# Minibinder design review: lichenan-specific phosphotransferase enzyme IIA component

The target is the lichenan-specific phosphotransferase enzyme IIA component from Bacillota.

Target sequence: MEEVLMEIIANAGSARSKAMESIVKVKNGHSELAKNSIEEANTFLEKAYNVQTKLIQDEVAGNKTELNLLMVHAQDHLMNAMTVRDLAEEIVEIYERFS

Starting binder: SNLSPSEEKKREYQFVLSIEILFLVLAIRLTLQAIEGTRLYIMYIKQKAGYLSEEQKKEKIKEAKAKIKVLQAIIKILEAILKAVRKEIDA

Predicted structure:
């Protein structure tokens, strides 16, 4: 269980980093590289989300998923990474349209 | 810029709409996070709140589920506004 939650945290962290890289790249005029960084972020988020979906399916099937601080922490990292990715996509589009 | 005054005004309007999109996306995400936090609260009440009676647990869970429904309605409103702003910027 802890290894699975740490995998969510690691993939979410990588996604957030790639999303932040996309903003840096588009600010430097590298629009296609920025889009590639967003795609990398999406790949990391998919990995983290698939693990979380598995945990939800286990709970629906009646398997016990116990609440603990690491689970809450992993959820926070995943939601944070999703937010950063979504905002980075919009920021990249603003730079492309208006610069 | 080679833009006429009316074209400059349209481009400024589009920029303002782009900023609105950014904040709408953020608002939707924060509302989704509140829903997930409330779902975690429900799990806490069920699994860890042994100091509460079963009746107290039931009432707190009922209140939390009602909060989730309100937040979901807020998301639907925000998504509708976002869709309208995206149409306006691309017109």
């Amino acid at each position: 269980m802890e290894e699975v939650l740490m995998e969510i945290i690691a993939n979410a962290g990588s996604a957030r980093s790639k999303a932040m890289e996309s903003i840096v790249k588009v600010k430097n005029g590298h629009s296609e590289l920025a889009k590639n960084s967003i795609e990398e972020a999406n790949t990391f988020l998919e990995k983290a989300y698939n693990v979380q979906t598995k945990l939800i399916q286990d709970e629906v099937a009646g398997n016990k998923t116990e609440l603990n601080l690491l689970m809450v922490h992993a959820q926070d990292h995943l939601m944070n990474a999703m937010t950063v990715r979504d905002l980075a996509e919009e920021i990249v589009e603003i730079y492309e349209r208006f610069s | 810029s080679n833009l006429s005054p009316s074209e400059e005004k349209k481009r400024e309007y589009q920029f303002v709409l782009s900023i609105e999109i950014l904040f709408l996306v953020l608002a939707i995400r924060l509302t989704l996070q509140a829903i997930e936090g409330t779902r975690l609260y429900i799990m806490y009440i069920k699994q860890k709140a042994g100091y509460l009676s079963e009746e107290q647990k039931k009432e707190k869970i009922k209140e939390a589920k009602a909060k989730i429904k309100v937040l979901q309605a807020i998301i639907k409103i925000l998504e509708a506004i976002l869709k309208a702003v995206r149409k306006e910027i691309d017109a």

All structures and binding outcomes here are predictions from computed models, not measurements.

## Arginine in place of Gly37

The binder's Gly37, in its first helix, makes no steady target contact. Consider arginine here, which is predicted to improve binding over the starting design. Arg37 forms a salt bridge with the target's Asp76, probably supplying a charge partner that glycine cannot. This variant becomes the current lead.

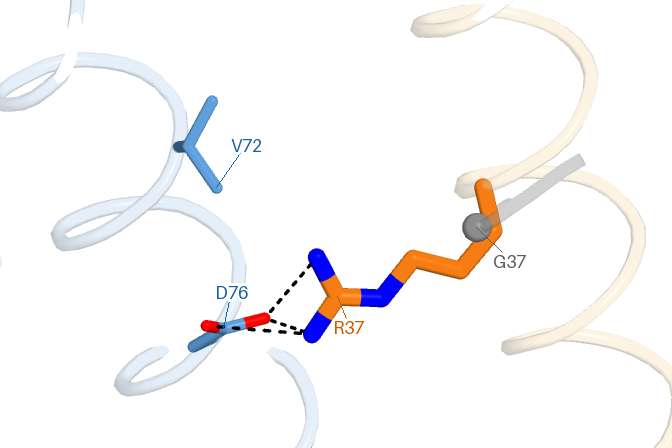
Arginine in place of Gly37 near target Val72 and Asp76, with the old side chain gray, the new one orange and target residues blue. The close-ups each come from a single predicted structure, whose polar contacts are dashed; the description keeps to bonds found in a majority of the models.

## Glutamate in place of Arg29

The binder's Arg29 packs against target Met82 and Thr83 and forms a salt bridge with Asp86, despite the nearby positive charge of Arg85. For the glutamate variant, predicted binding is worse. Glu29 still touches Thr83, but the salt bridge gives way to like charges, which likely repel. Arg29 stays.

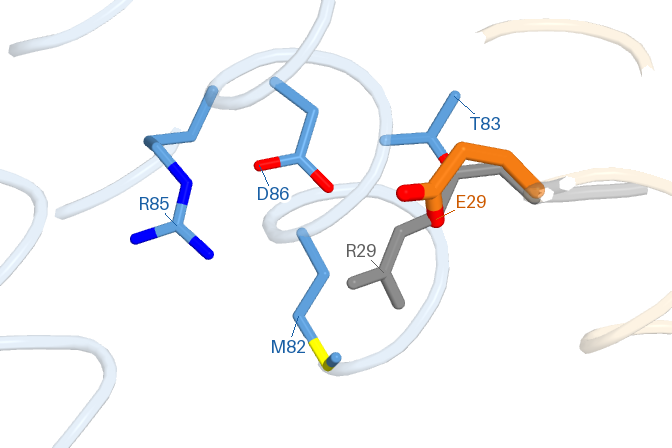
Glutamate in place of Arg29, with target Met82, Thr83, Arg85 and Asp86.

## Arginine in place of Lys46

The binder's Lys46 only grazes target Glu59. The arginine variant is predicted to perform on par with the current lead. It keeps the same charge and marginal contact, and is not adopted.

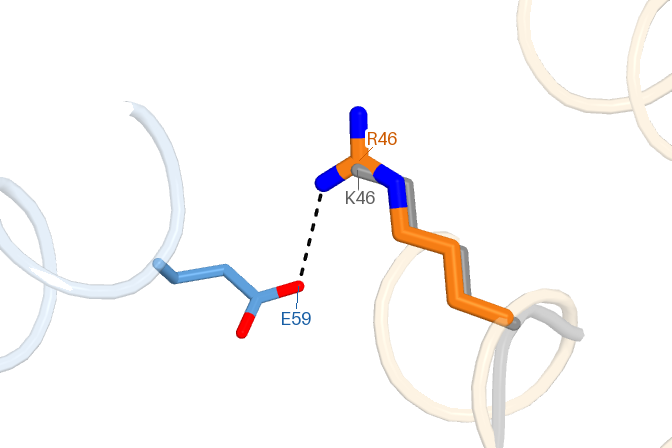
Arginine in place of Lys46, with target Glu59.

## Glutamate in place of Ile21 and Leu32, histidine in place of Ile89

Ile21 rests against target Glu90, and Leu32 brushes Met79. Ile89, in the binder's second helix, packs against Arg97 and makes a backbone hydrogen bond with it. This variant's predicted binding is far weaker than the current lead's. The model finds no reliable bound arrangement, so new contacts cannot be read. Placing a negative charge by the target's Glu90 is a plausible cause, but no substitution is isolated. All three are dropped.

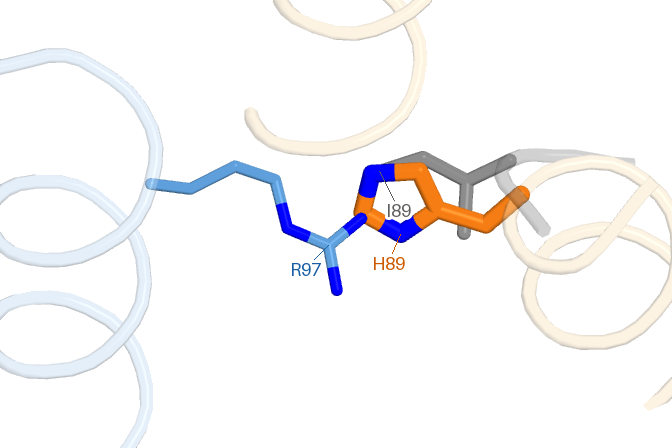
Histidine in place of Ile89, with target Arg97.

## Tyrosine in place of Val25, histidine in place of Glu36

The binder's Val25 lies against target Asp86 and Glu90, while its Glu36 hydrogen-bonds to Gln75 and touches Met79. Together, the substitutions are expected to worsen binding sharply. Tyr25 contacts only Glu90, and His36 touches Gln75 and Met79 without the hydrogen bond. Binder Leu40 and Ile89 also lose packing, suggesting that one or both rings disturb the wider fit. Neither is kept.

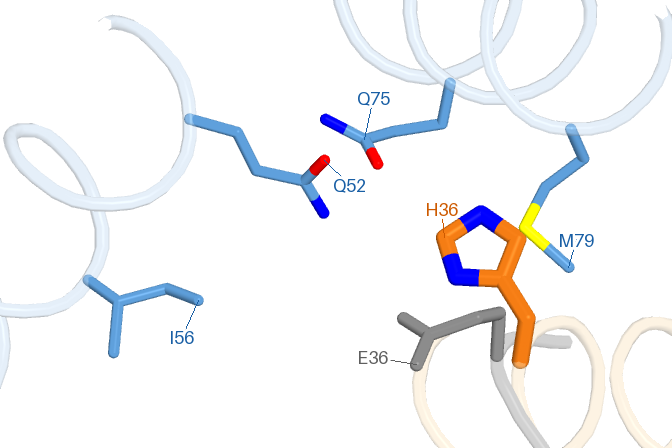
Histidine in place of Glu36, with target Gln52, Ile56, Gln75 and Met79.

## Glutamine in place of Glu36

Here the binder's Glu36, with its contacts to target Gln75 and Met79, changes alone. For the glutamine variant, the modelled interface binds better. Gln36 keeps the hydrogen bond and adds no contact, so the benefit may come from removing a negative charge near an acidic stretch of the target. This becomes the current lead.

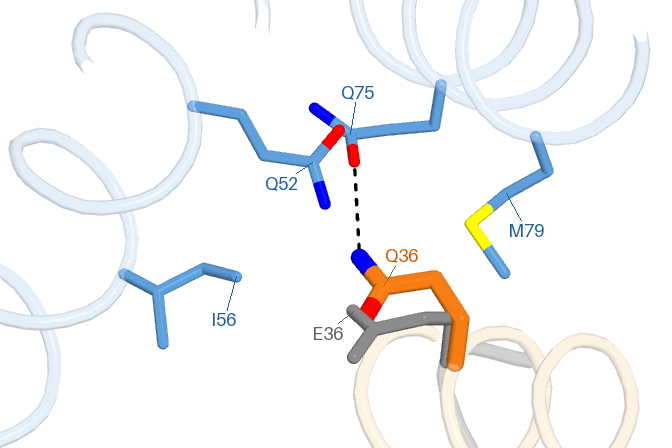
Glutamine in place of Glu36, with target Gln52, Ile56, Gln75 and Met79.

## Phenylalanine in place of Gln33, leucine in place of Met43 and Ile89

The binder's Gln33 touches target Met79 and hydrogen-bonds to Thr83. Its Met43 packs against Leu67 and Met71, and its Ile89 against Arg97. This variant is predicted to outperform the current lead.

Phe33 trades the hydrogen bond for packing against Asp76 and Met79. Leu43 only skims Thr65 and Leu67, and Leu89 keeps the Arg97 packing without the backbone hydrogen bond. Binder Arg29 also no longer sits close to target Arg85. An aromatic ring beside methionine could explain the gain, but credit cannot be divided. All three are carried forward.

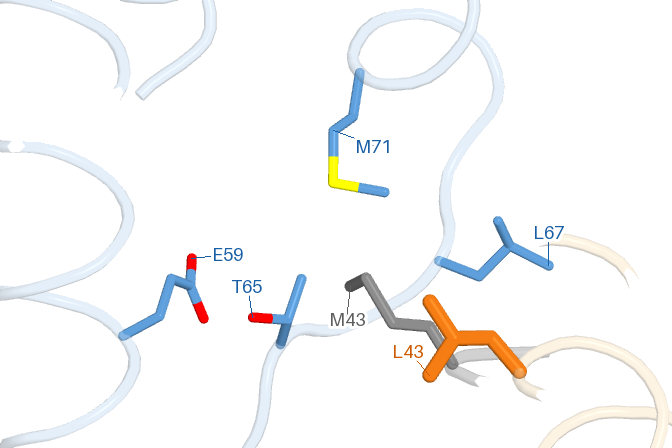
Leucine in place of Met43, with target Glu59, Thr65, Leu67 and Met71.

## Phenylalanine in place of Leu26 and Lys48, methionine in place of Gln36

In the current lead, Leu26 contacts target Leu87, Lys48 grazes Leu67, and Gln36 hydrogen-bonds to Gln75 and touches Met79. This variant's predicted binding matches the lead's. Phe26 adds contact with Thr83, Phe48 packs against Leu67, and Met36 lies against Ile56 and Gln75. The extra packing may offset the lost hydrogen bond. None is retained.

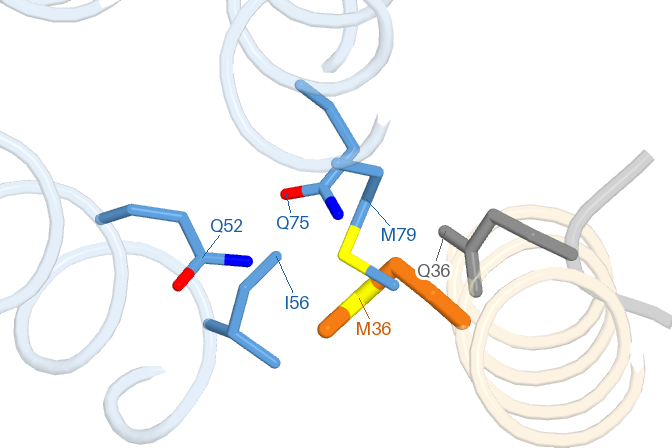
Methionine in place of Gln36, with target Gln52, Ile56, Gln75 and Met79.

## Lysine in place of Glu8

Glu8, early in the binder's first helix, has no steady target contact. Consider lysine here, which is expected to leave binding alone. It also finds no partner, probably explaining why the charge reversal matters little. Glu8 stays.

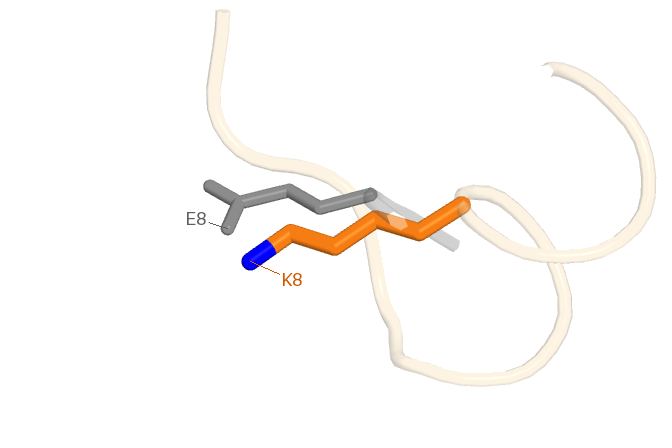
Lysine in place of Glu8, with no target residue close enough to draw.

## Asparagine in place of Gln36, isoleucine in place of Lys67

The binder's Gln36 hydrogen-bonds to target Gln75 and touches Met79, while Lys67, in its second helix, has no steady contact. For this variant, predicted binding is better. Asn36 keeps both interactions, Ile67 stays off the interface, and binder Lys48 now packs against target Leu67. The shorter amide may fit more snugly, though the contacts do not settle the cause. Both substitutions enter the current lead.

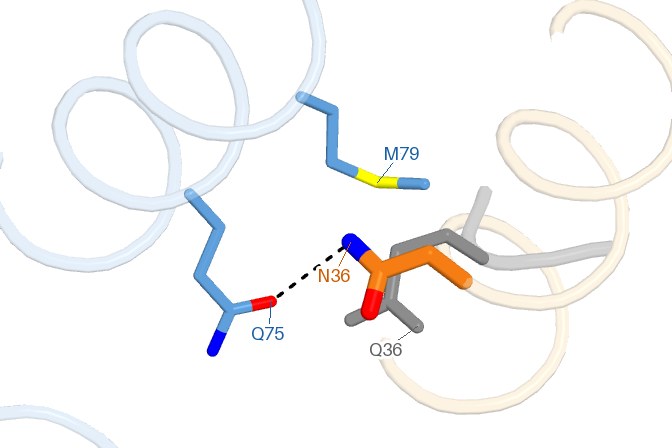
Asparagine in place of Gln36, with target Gln75 and Met79.

## Methionine in place of Leu3, aspartate in place of Tyr51

Both residues sit in binder loops without steady target contacts. The variant is predicted to perform on par with the current lead. Neither replacement engages the target, and neither is kept.

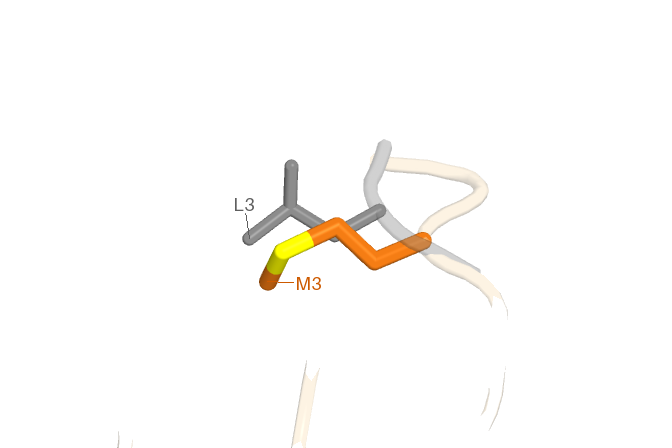
Methionine in place of Leu3, with no target residue close enough to draw.

## Methionine in place of Leu3

The binder's Leu3, away from the interface, now changes alone. Predicted binding again matches the current lead's. Met3 gains no contact, which suggests the preceding pair hides no opposing effects. Leu3 stays.

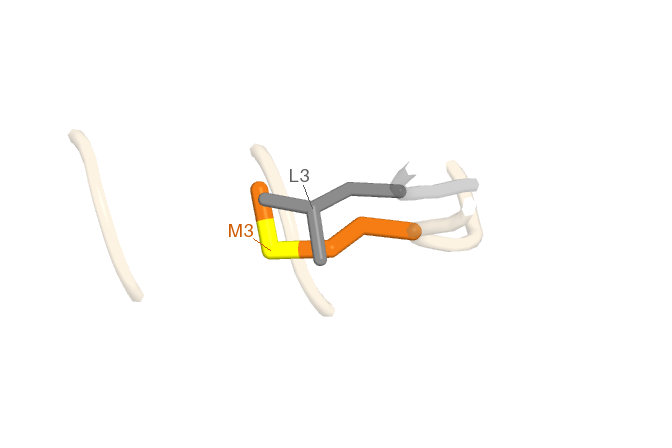
Methionine in place of Leu3, with no target residue within drawing range.

## Glutamate in place of Lys46 and Gln72

Neither binder residue steadily touches the target in the current lead. Consider the two glutamates, which are expected to leave binding about the same. Both remain off the interface, where negative charge seems tolerated, although binder Arg29 gains a hydrogen bond to target Thr83. The lead is unchanged.

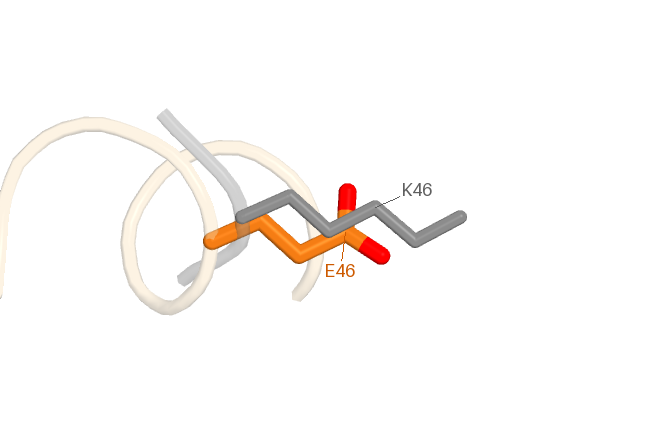
Glutamate in place of Lys46, with no target residue close enough to draw.

## Methionine in place of Leu43, glutamate in place of Lys46, lysine in place of Ile67

The binder's Leu43 packs against target Leu67, while its Lys46 and Ile67 have no steady contacts. For this variant, the modelled interface binds about as well. Met43 regains Met71, and the other two stay clear of the target. Restoring Met43 and Lys67 without evident cost hints that the earlier gains arose at other positions. The variant is not adopted.

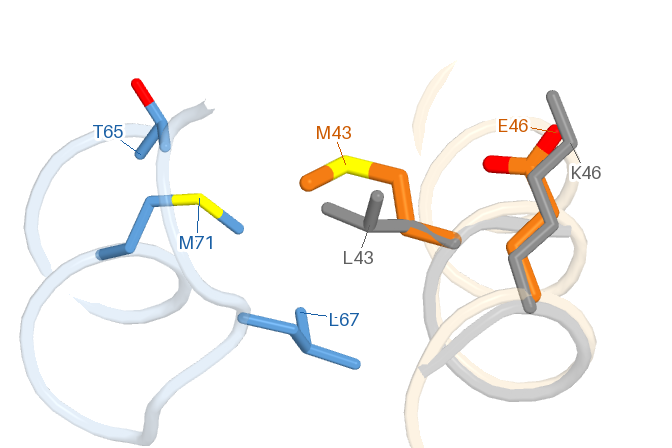
Methionine in place of Leu43 and glutamate in place of Lys46, with target Thr65, Leu67 and Met71.

## Lysine in place of Glu8, glutamate in place of Gln56

These residues, one on each binder helix, lack steady target contacts. The variant is predicted to perform level with the current lead. Neither new charge finds a target partner, and both are set aside.

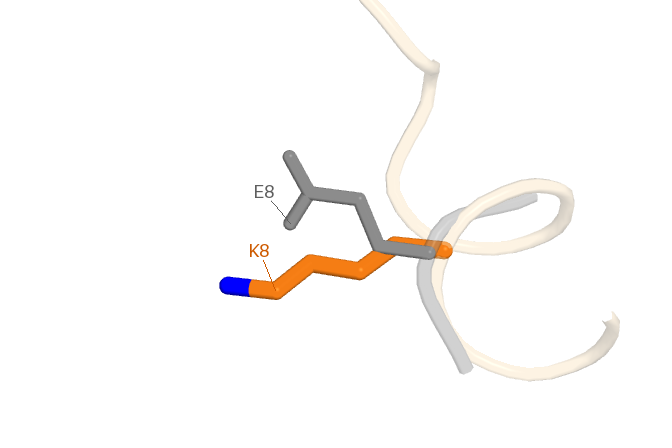
Lysine in place of Glu8, with no target residue within drawing range.

## Lysine in place of Leu32

The binder's Leu32 brushes target Met79. With lysine, predicted binding is on par with the current lead's. Lys32 makes the same faint contact, suggesting a tolerant position at the rim. Leu32 stays.

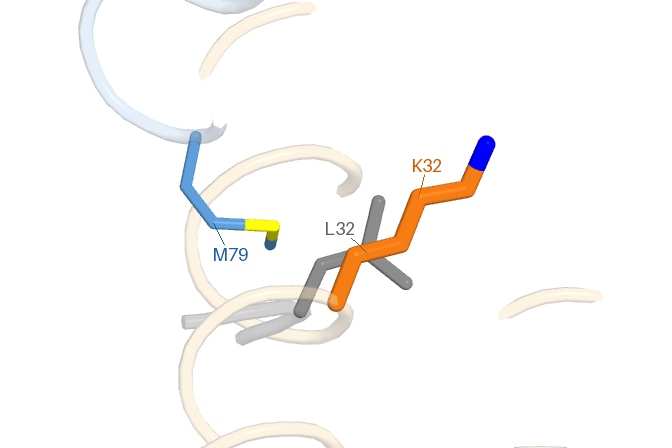
Lysine in place of Leu32, with target Met79.

## The best design and what the target favors

The best design carries Phe33, Asn36, Arg37, Leu43, Ile67 and Leu89. Its modelled interface is confident, and it is predicted to bind far better than the starting design.

Final binder: SNLSPSEEKKREYQFVLSIEILFLVLAIRLTLFAINRTRLYILYIKQKAGYLSEEQKKEKIKEAKAIIKVLQAIIKILEAILKAVRKELDA

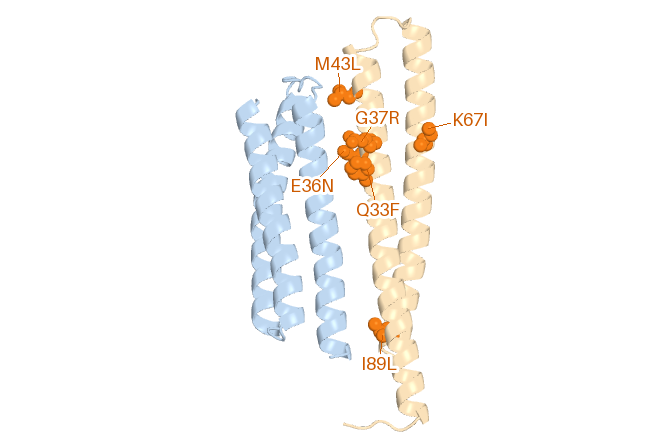
The final complex, with the target pale blue, the binder pale orange and side chains that differ from the start as orange spheres.

The predictions favor a long binder helix that meets the target's acidic residues with positive charges: Arg29 for Asp86 and Arg37 for Asp76. They also favor a neutral amide at binder position 36, hydrogen-bonded to target Gln75. Phe33 beside target Met79 and Leu89 against Arg97 belong to an improved combination, but neither is tested alone.

Nonpolar contacts support the rest of the modelled interface. Binder Phe15 meets target Phe98, while Leu22, Val25 and Leu26 cover Leu87. Leu40 meets Val72, and Leu43 and Tyr44 lie against Leu67. Binder Lys48, Arg86 and Asp90 form salt bridges with target Glu66, Glu90 and Arg97, respectively, though their individual value is unknown.

The predictions argue against negative charge at binder position 29 and, less directly, at 21. They also disfavor combining rings at 25 and 36. Substitutions at binder positions 3, 8, 32, 46, 51, 56 and 72 offer little predicted gain, so the most promising changes are those that complement the target around Gln75, Asp76 and Met79.